The binder covers a surface of the target, a cytoplasmic protein from candidate-phyla bacteria, where an exposed β-strand edge is flanked by two loops and one face of a helix. The edge offers backbone hydrogen bonds, with hydrophobic side chains around it and basic residues at the rim. All structures and binding effects here are computed, and only experiments could confirm them.

Target sequence: MSSMNPADLKMDAASLYREEVYTDRKIGTIRVMTPVTALGGPDSSRPVVYIGETQLLTSGGLLPLAFQIEAATLAEAVEKFAAGASEAVERTRREIERLHREASSSIITPDRIPGGFDPMGGPGGMPPGGKIRLR

Starting minibinder, 87 residues: GKLQLFIIKVEIELKNPDGSVETPEKYILYEYEIPGEVLTEEELEEFLPEVRRLLLEHYRKNGLIPPERIRRIKVELLEVLELPEDQ

The predicted pose of the binder on its target:
């Protein structure tokens, strides 16, 4: 399935959705993606997709979250919103922890720095080599 | 300590150029580690100021709301979401 030229930047008429956005103006929004044909009529060959959206406060600020809600109706998606949001937060936390771990493990072992002092905004740039106890 | 997810109601008092005040509200999620199984009153007194501080930093950094328009940010803990235990 690769007869398409990768440089061909065309909208895919077979993948169209009509999007509707619903919000309680408090906890978040639900984006309802209804598949449509190229003429804008219903496309019953593809499922309706419900996307929940909310915000998580982290040490870096507010982080928007989006998560698919398995539902057949808007009412069901509303009922499942909290559970979906909770799962999205957990998934996000695990991903953040993974990225922090990878950033740490890509550290050069003491990169020829003898008595490294942490770079307190200084030009040294040399990472400290000592073991500063982390929390 | 146990990591828990909290629902926080946020009220942001904004001063308009004409002198009037509007107070939009929003709800956000916040993860916080508590030492025990239940949030104590003392922990709440640490918790809410930190939430407020992070929000102020966010809005100052974001640039969408001029900092001089923000009269205050008020936060209120509404609920603790109980996550299903993983078997």
């Amino acid at each position: 399935m690769s007869s398409m030229n990768p440089a061909d930047l065309k909208m895919d008429a077979a993948s169209l959705y009509r999007e509707e956005v619903y919000t309680d103006r408090k906890i978040g929004t639900i984006r309802v993606m209804t598949p449509v044909t190229a003429l804008g009529g219903p496309d019953s060959s593809r499922p309706v997709v419900y996307i929940g959206e909310t915000q998580l406060l982290t040490s870096g600020g507010l982080l928007p979250l989006a998560f698919q809600i398995e539902a057949a109706t808007l009412a069901e998606a509303v009922e499942k919103f909290a559970a979906g949001a909770s799962e999205a937060v957990e998934r996000t936390r695990r991903e953040i922890e993974r990225l922090h771990r990878e950033a740490s493990s890509s550290i050069i072992t003491p990169d020829r720095i003898p008595g490294g002092f942490d770079p307190m905004g200084g030009p040294g740039g040399m990472p400290p080599g000592g073991k500063i106890r982390l929390r | 300590g146990k990591l828990q997810l909290f629902i926080i109601k946020v009220e942001i008092e904004l001063k308009n150029p004409d002198g009037s005040v509007e107070t939009p509200e929003k709800y956000i999620l916040y993860e916080y580690e508590i030492p025990g199984e239940v949030l104590t009153e003392e922990e709440l007194e640490e918790f809410l100021p930190e939430v407020r501080r992070l929000l102020l930093e966010h809005y100052r950094k974001n640039g969408l709301i001029p900092p001089e328009r923000i009269r205050r940010i008020k936060v209120e803990l509404l609920e603790v979401l109980e996550l299903p235990e993983d078997q």

Residues belong to the binder unless labelled as the target's. On strand 3, L29 pairs its backbone with target Q55 and L57. I28 and Y30 join V51, L54 and L55 from helix 1 around target L57, while E31 forms a salt bridge with target R93. Each mutant is made from, and compared with, the working design, meaning the best so far.

## Mutant 1: strand 3

E25→N + L29→M greatly reduces predicted binding. E25 only grazes target R25, whereas L29 pairs the strands and rests against target L56. Flexible methionine may fit there less well than leucine, but the mutant cannot be placed reliably on the target, so its contacts are unknown.

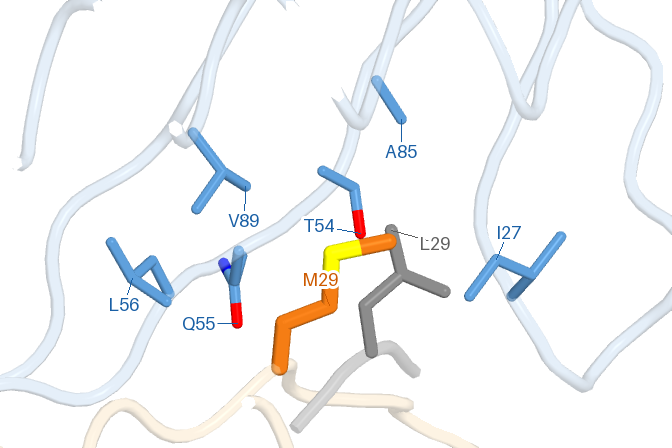
L29→M near target I27, Q55 and L56, with the old side chain in gray, the new in orange and target residues in blue. Here and below, any dashes link polar atoms that lie close in one sampled model; the text follows the consensus of the predictions, so the two can differ.

## Mutant 2: either side of L29

I28→R + Y30→V underperforms badly in silico. Both original residues touch target L57, and I28 also meets target L62. No dependable complex emerges, plausibly because a charge enters a hydrophobic patch just as an aromatic cover is removed.

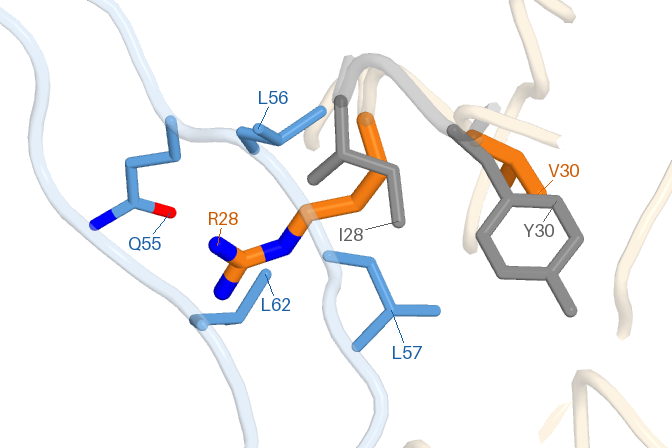
I28→R + Y30→V, overlaid on the earlier pose beside target L57 and L62.

## Mutant 3: strand 3 and helix 1

With Y30→M + L54→A, predicted binding is sharply reduced. M30 still reaches target L57, but A54 hardly does, and it loses leucine's contact with target S59. The binder shifts and picks up contacts elsewhere, which apparently cannot offset the thinner packing here.

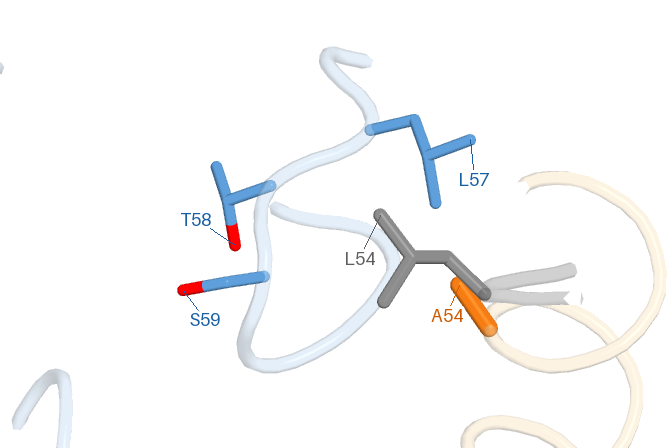
L54→A beside target L57, T58 and S59.

## Mutant 4: positions 29, 30 and 58

L29→I + Y30→V + H58→D underperforms by a wide margin in silico. The pose shifts, yet strand pairing survives, V30 touches target L57, and D58 keeps histidine's contacts with target G61 and L62. Position 29 trades target L56 for target I27, which may matter, though the contacts do not fully explain the loss.

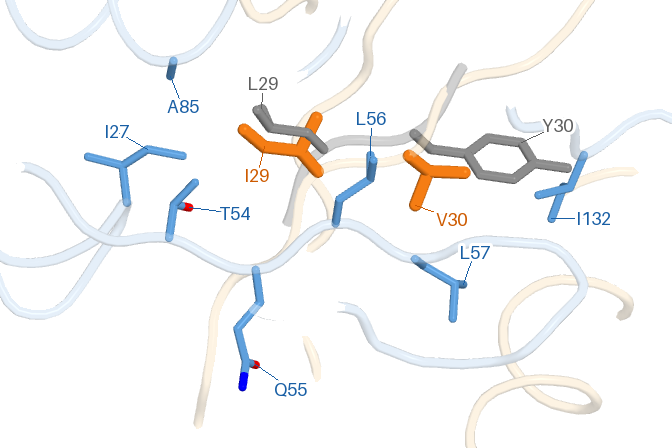
L29→I + Y30→V among target I27, L56, L57 and I132.

## Mutant 5: two glutamates

E25→K + E31→A leaves predicted binding much reduced, with no reliable placement. Alanine cannot reproduce the E31 salt bridge to target R93 and offers less surface to target V89. That seems a likelier cause than reversing the peripheral charge at 25, but the two are not separated.

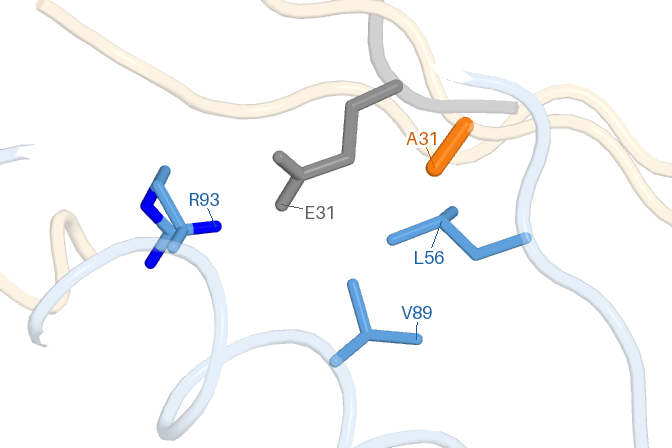
E31→A, overlaid on the earlier pose near target V89 and R93.

## Mutant 6: three hydrophobic positions

L5→Q + L29→F + V51→A strongly underperforms in silico. Q5 adds hydrogen bonds to target S86 and E90, and F29 touches more of the target than leucine does. However, the binder shifts, A51 nearly loses target L57, and H58 leaves target G61. Extra contacts need not mean a better fit.

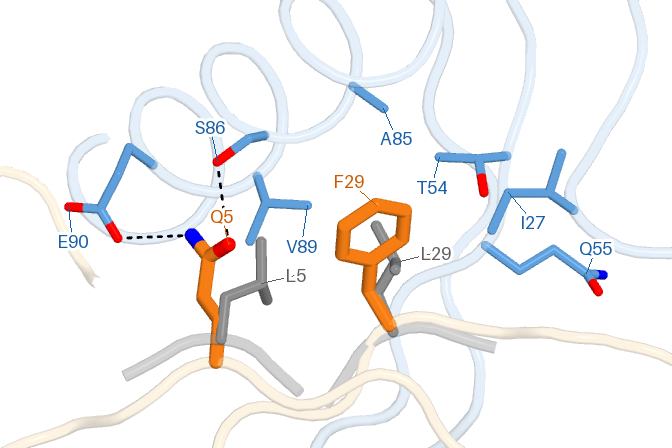
L29→F + L5→Q near target I27, S86, V89 and E90.

## Mutant 7: the periphery

K61→R + L78→V + E82→K improves predicted binding. None of the original residues contacts the target steadily. In the shifted pose, R61 on helix 1 brushes target G60, V78 on strand 4 brushes target K26, and loop residue K82 remains free. L29 also gains target I27, while E31 loses target V89. No single cause stands out, and all three replacements enter the working design.

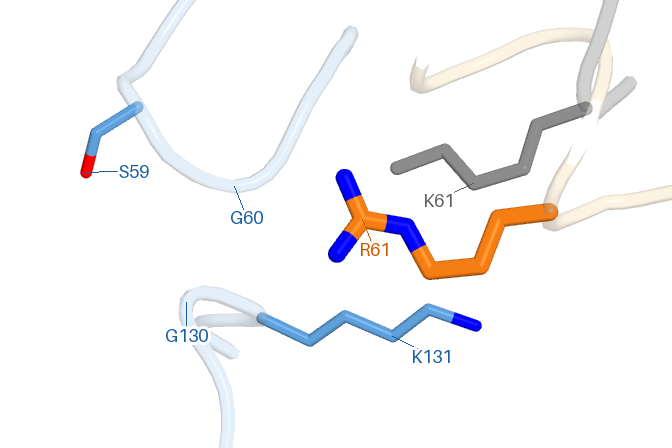
K61→R near target S59, G60 and K131.

## Mutant 8: two charged positions

Predicted binding is reduced by E31→L + R61→M. L31 lies against target V89 and R93 but cannot form the salt bridge, and position 61 swaps a glancing contact with target G60 for one with target K131. A bridge from E79 to target K26 also disappears as the pose shifts, so lost charge pairing may contribute.

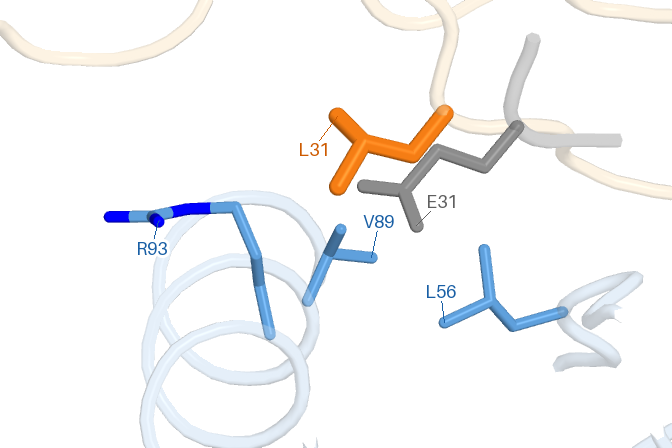
E31→L beside target L56, V89 and R93.

## Mutant 9: strands 3 and 4 and the tail

K26→E + L81→F + P84→N underperforms in silico. E26 preserves the hydrogen bond to target Q55, F81 extends leucine's contact with target A82 to target I27 and A85, and N84 loses proline's contact with target A83. These mixed changes give no clear explanation.

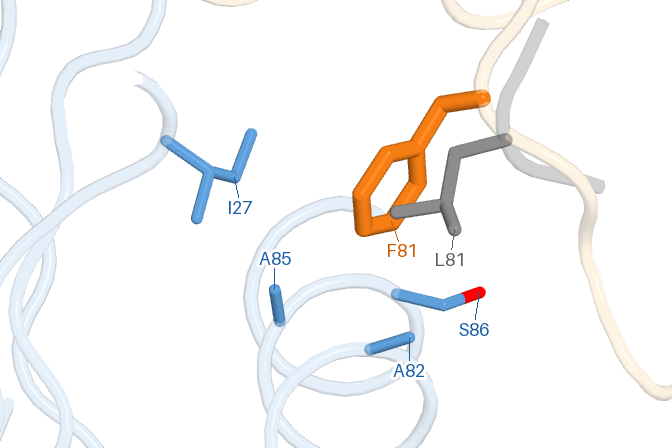
L81→F near target I27, A82 and A85.

## Mutant 10: strands 1 and 3

I7→A + Y27→W + E31→V brings a large reduction in predicted binding. W27 hydrogen-bonds to the backbone of target R25, but A7 gives up most of isoleucine's packing against target K26 and I27, and V31 forfeits the bridge to target R93. The two shortened side chains may let the binder slip.

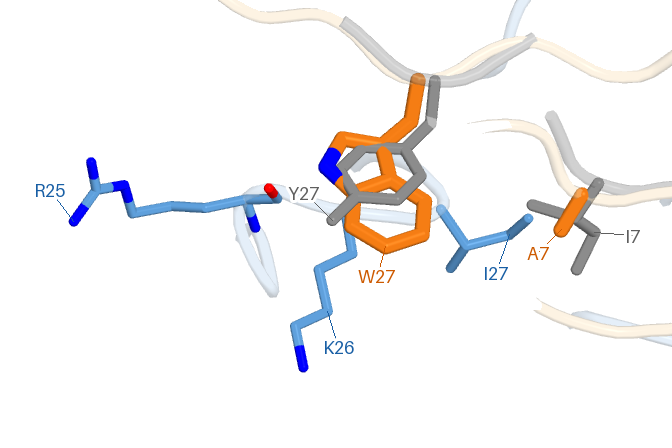
Y27→W + I7→A near target R25, K26 and I27, with the old binder overlaid on the new pose.

## Mutant 11: helix 1 and the tail

F47→M + D86→H outperforms the working design in silico, and both replacements are carried forward. Neither position has a lasting target contact before or after. E31 regains target V89 while P84 leaves target A83, so the benefit may be indirect; the contacts do not settle it.

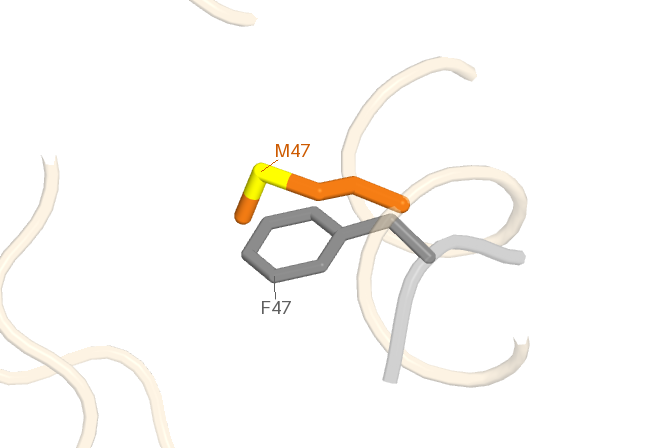
F47→M, with no target residue close enough to draw.

## Mutant 12: positions 7 and 29

After I7→L + L29→A, predicted binding is greatly reduced. L7 still meets target I27. A29 keeps the backbone bonds and touches target L56, but loses target I27 and T54 as the pose shifts. This suggests that strand pairing needs side-chain packing to support it.

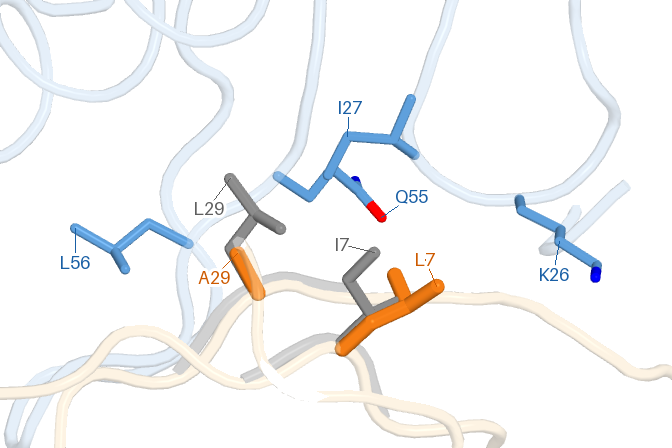
L29→A + I7→L near target I27, Q55 and L56, with the old binder overlaid on the new pose.

## Mutant 13: strand 1 and a loop

I7→V + P67→V leaves predicted binding essentially unchanged, and neither replacement is kept. Valine, one carbon shorter than isoleucine, only skims target I27, and position 67 has no steady contact either way. Full packing from position 7 appears dispensable.

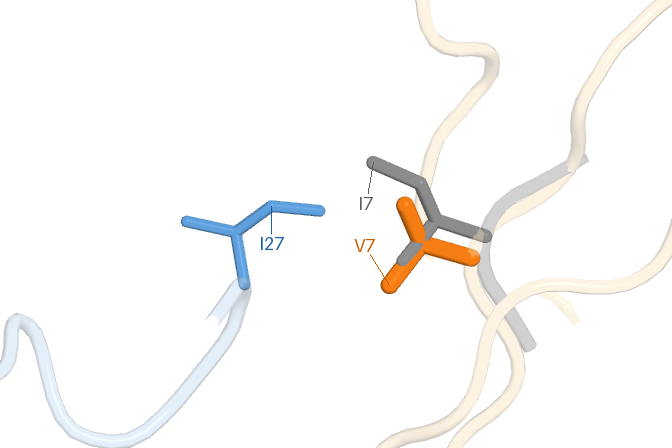
I7→V beside target I27.

## Mutant 14: positions 29 and 59

L29→V + Y59→M underperforms severely in silico and yields no trustworthy pose. Y59 makes only slight contact with target L62, whereas L29 sits against target I27, T54 and L56. Short, β-branched valine may fill that space poorly, although a contribution from M59 cannot be excluded.

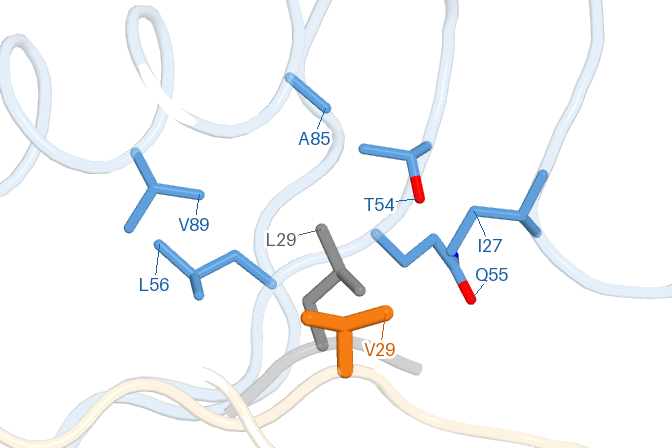
L29→V, overlaid on the earlier pose among target I27, T54 and L56.

## Mutant 15: neighbours on strand 3

Y30→L + E31→V reduces predicted binding steeply. In the shifted complex, L30 retains target L57 and V31 retains target V89, but position 31 no longer reaches target R93. The missing salt bridge is a plausible cause, perhaps compounded by losing tyrosine's broad ring.

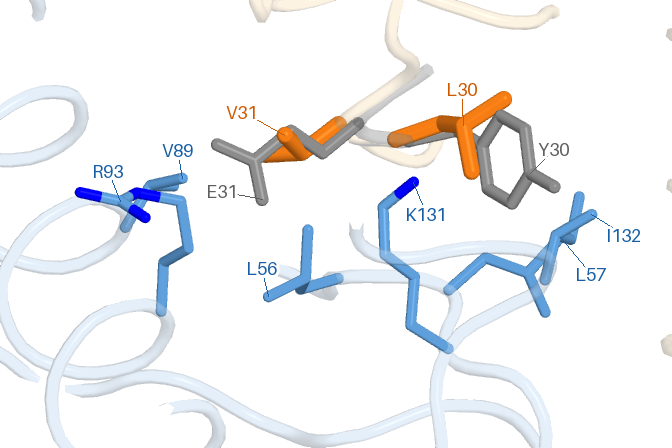
E31→V + Y30→L near target L57, V89 and R93, with the old binder overlaid on the new pose.

## Mutant 16: positions 7, 26 and 27

In silico, I7→D + K26→M + Y27→H underperforms. H27 keeps tyrosine's contact with target K26, but M26 loses the hydrogen bond to target Q55. D7 still touches target I27, placing a carboxylate against a hydrophobic side chain, which probably carries a desolvation cost.

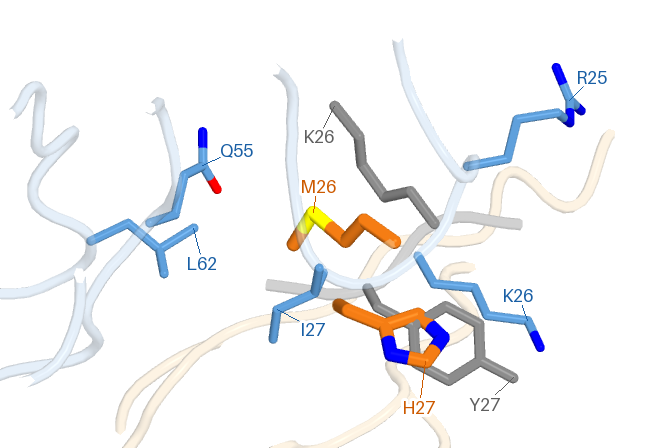
Y27→H + K26→M near target K26, Q55 and L62.

## Mutant 17: two leucines

With L54→Q + L83→M, predicted binding is reduced. M83 meets target S86 as leucine does, while Q54 keeps target L57 but loses target S59. Alanine at 54 also loses that contact, hinting that both bulk and hydrophobicity matter on this face of helix 1.

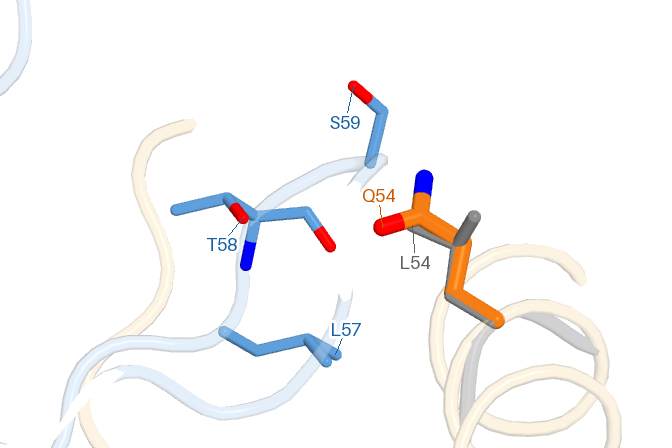
L54→Q near target L57 and S59, with the old binder overlaid on the new pose.

## Mutant 18: strand 3 and the tail

L29→T + E31→R + L83→E underperforms heavily in silico, without a credible complex to inspect. Threonine brings polarity to the site facing target L56, arginine would be expected to repel target R93, and glutamate replaces the leucine resting on target S86. Any of these could contribute.

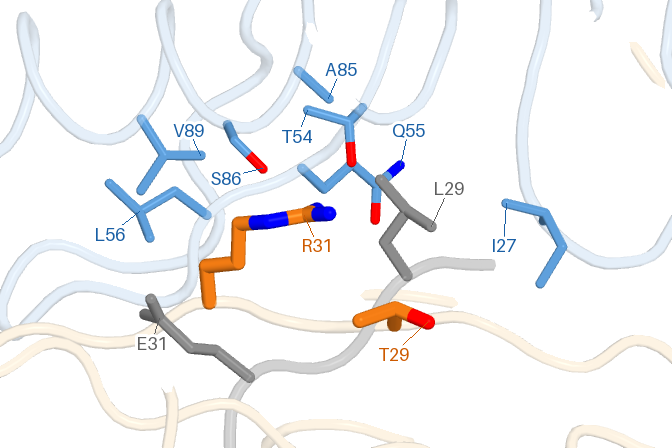
L29→T + E31→R near target I27, L56 and V89.

## What the target wants

The best design overall is mutant 11, which carries F47→M + K61→R + L78→V + E82→K + D86→H. It outperforms the start in silico and has a confidently predicted interface.

Final sequence: GKLQLFIIKVEIELKNPDGSVETPEKYILYEYEIPGEVLTEEELEEMLPEVRRLLLEHYRRNGLIPPERIRRIKVELVEVLKLPEHQ

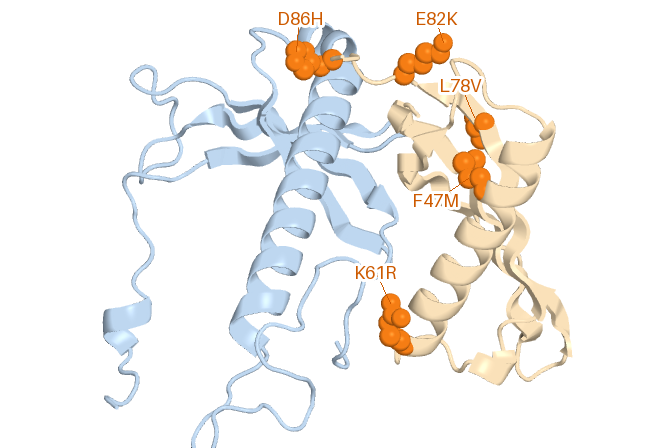
The final complex, with the target pale blue, the binder pale orange and side chains that differ from the start as orange spheres.

The predictions favor a strand paired with target Q55 and L57, with leucine at 29 fitting against target I27, T54 and L56. They also favor a hydrophobic cradle of I28, Y30, V51, L54 and L55 around target L57, and glutamate at 31 opposite target R93. At the rim, K26 hydrogen-bonds to target Q55, while H58 and R61 bond to the backbone of target L62 and G60, respectively.

The changes to avoid are resizing or reshaping position 29, removing the acid at 31, and making the cradle smaller or more polar. Each was tested alongside other replacements, so these rules are inferences from recurring patterns. The predicted gains come from peripheral replacements that leave the core side chains in place.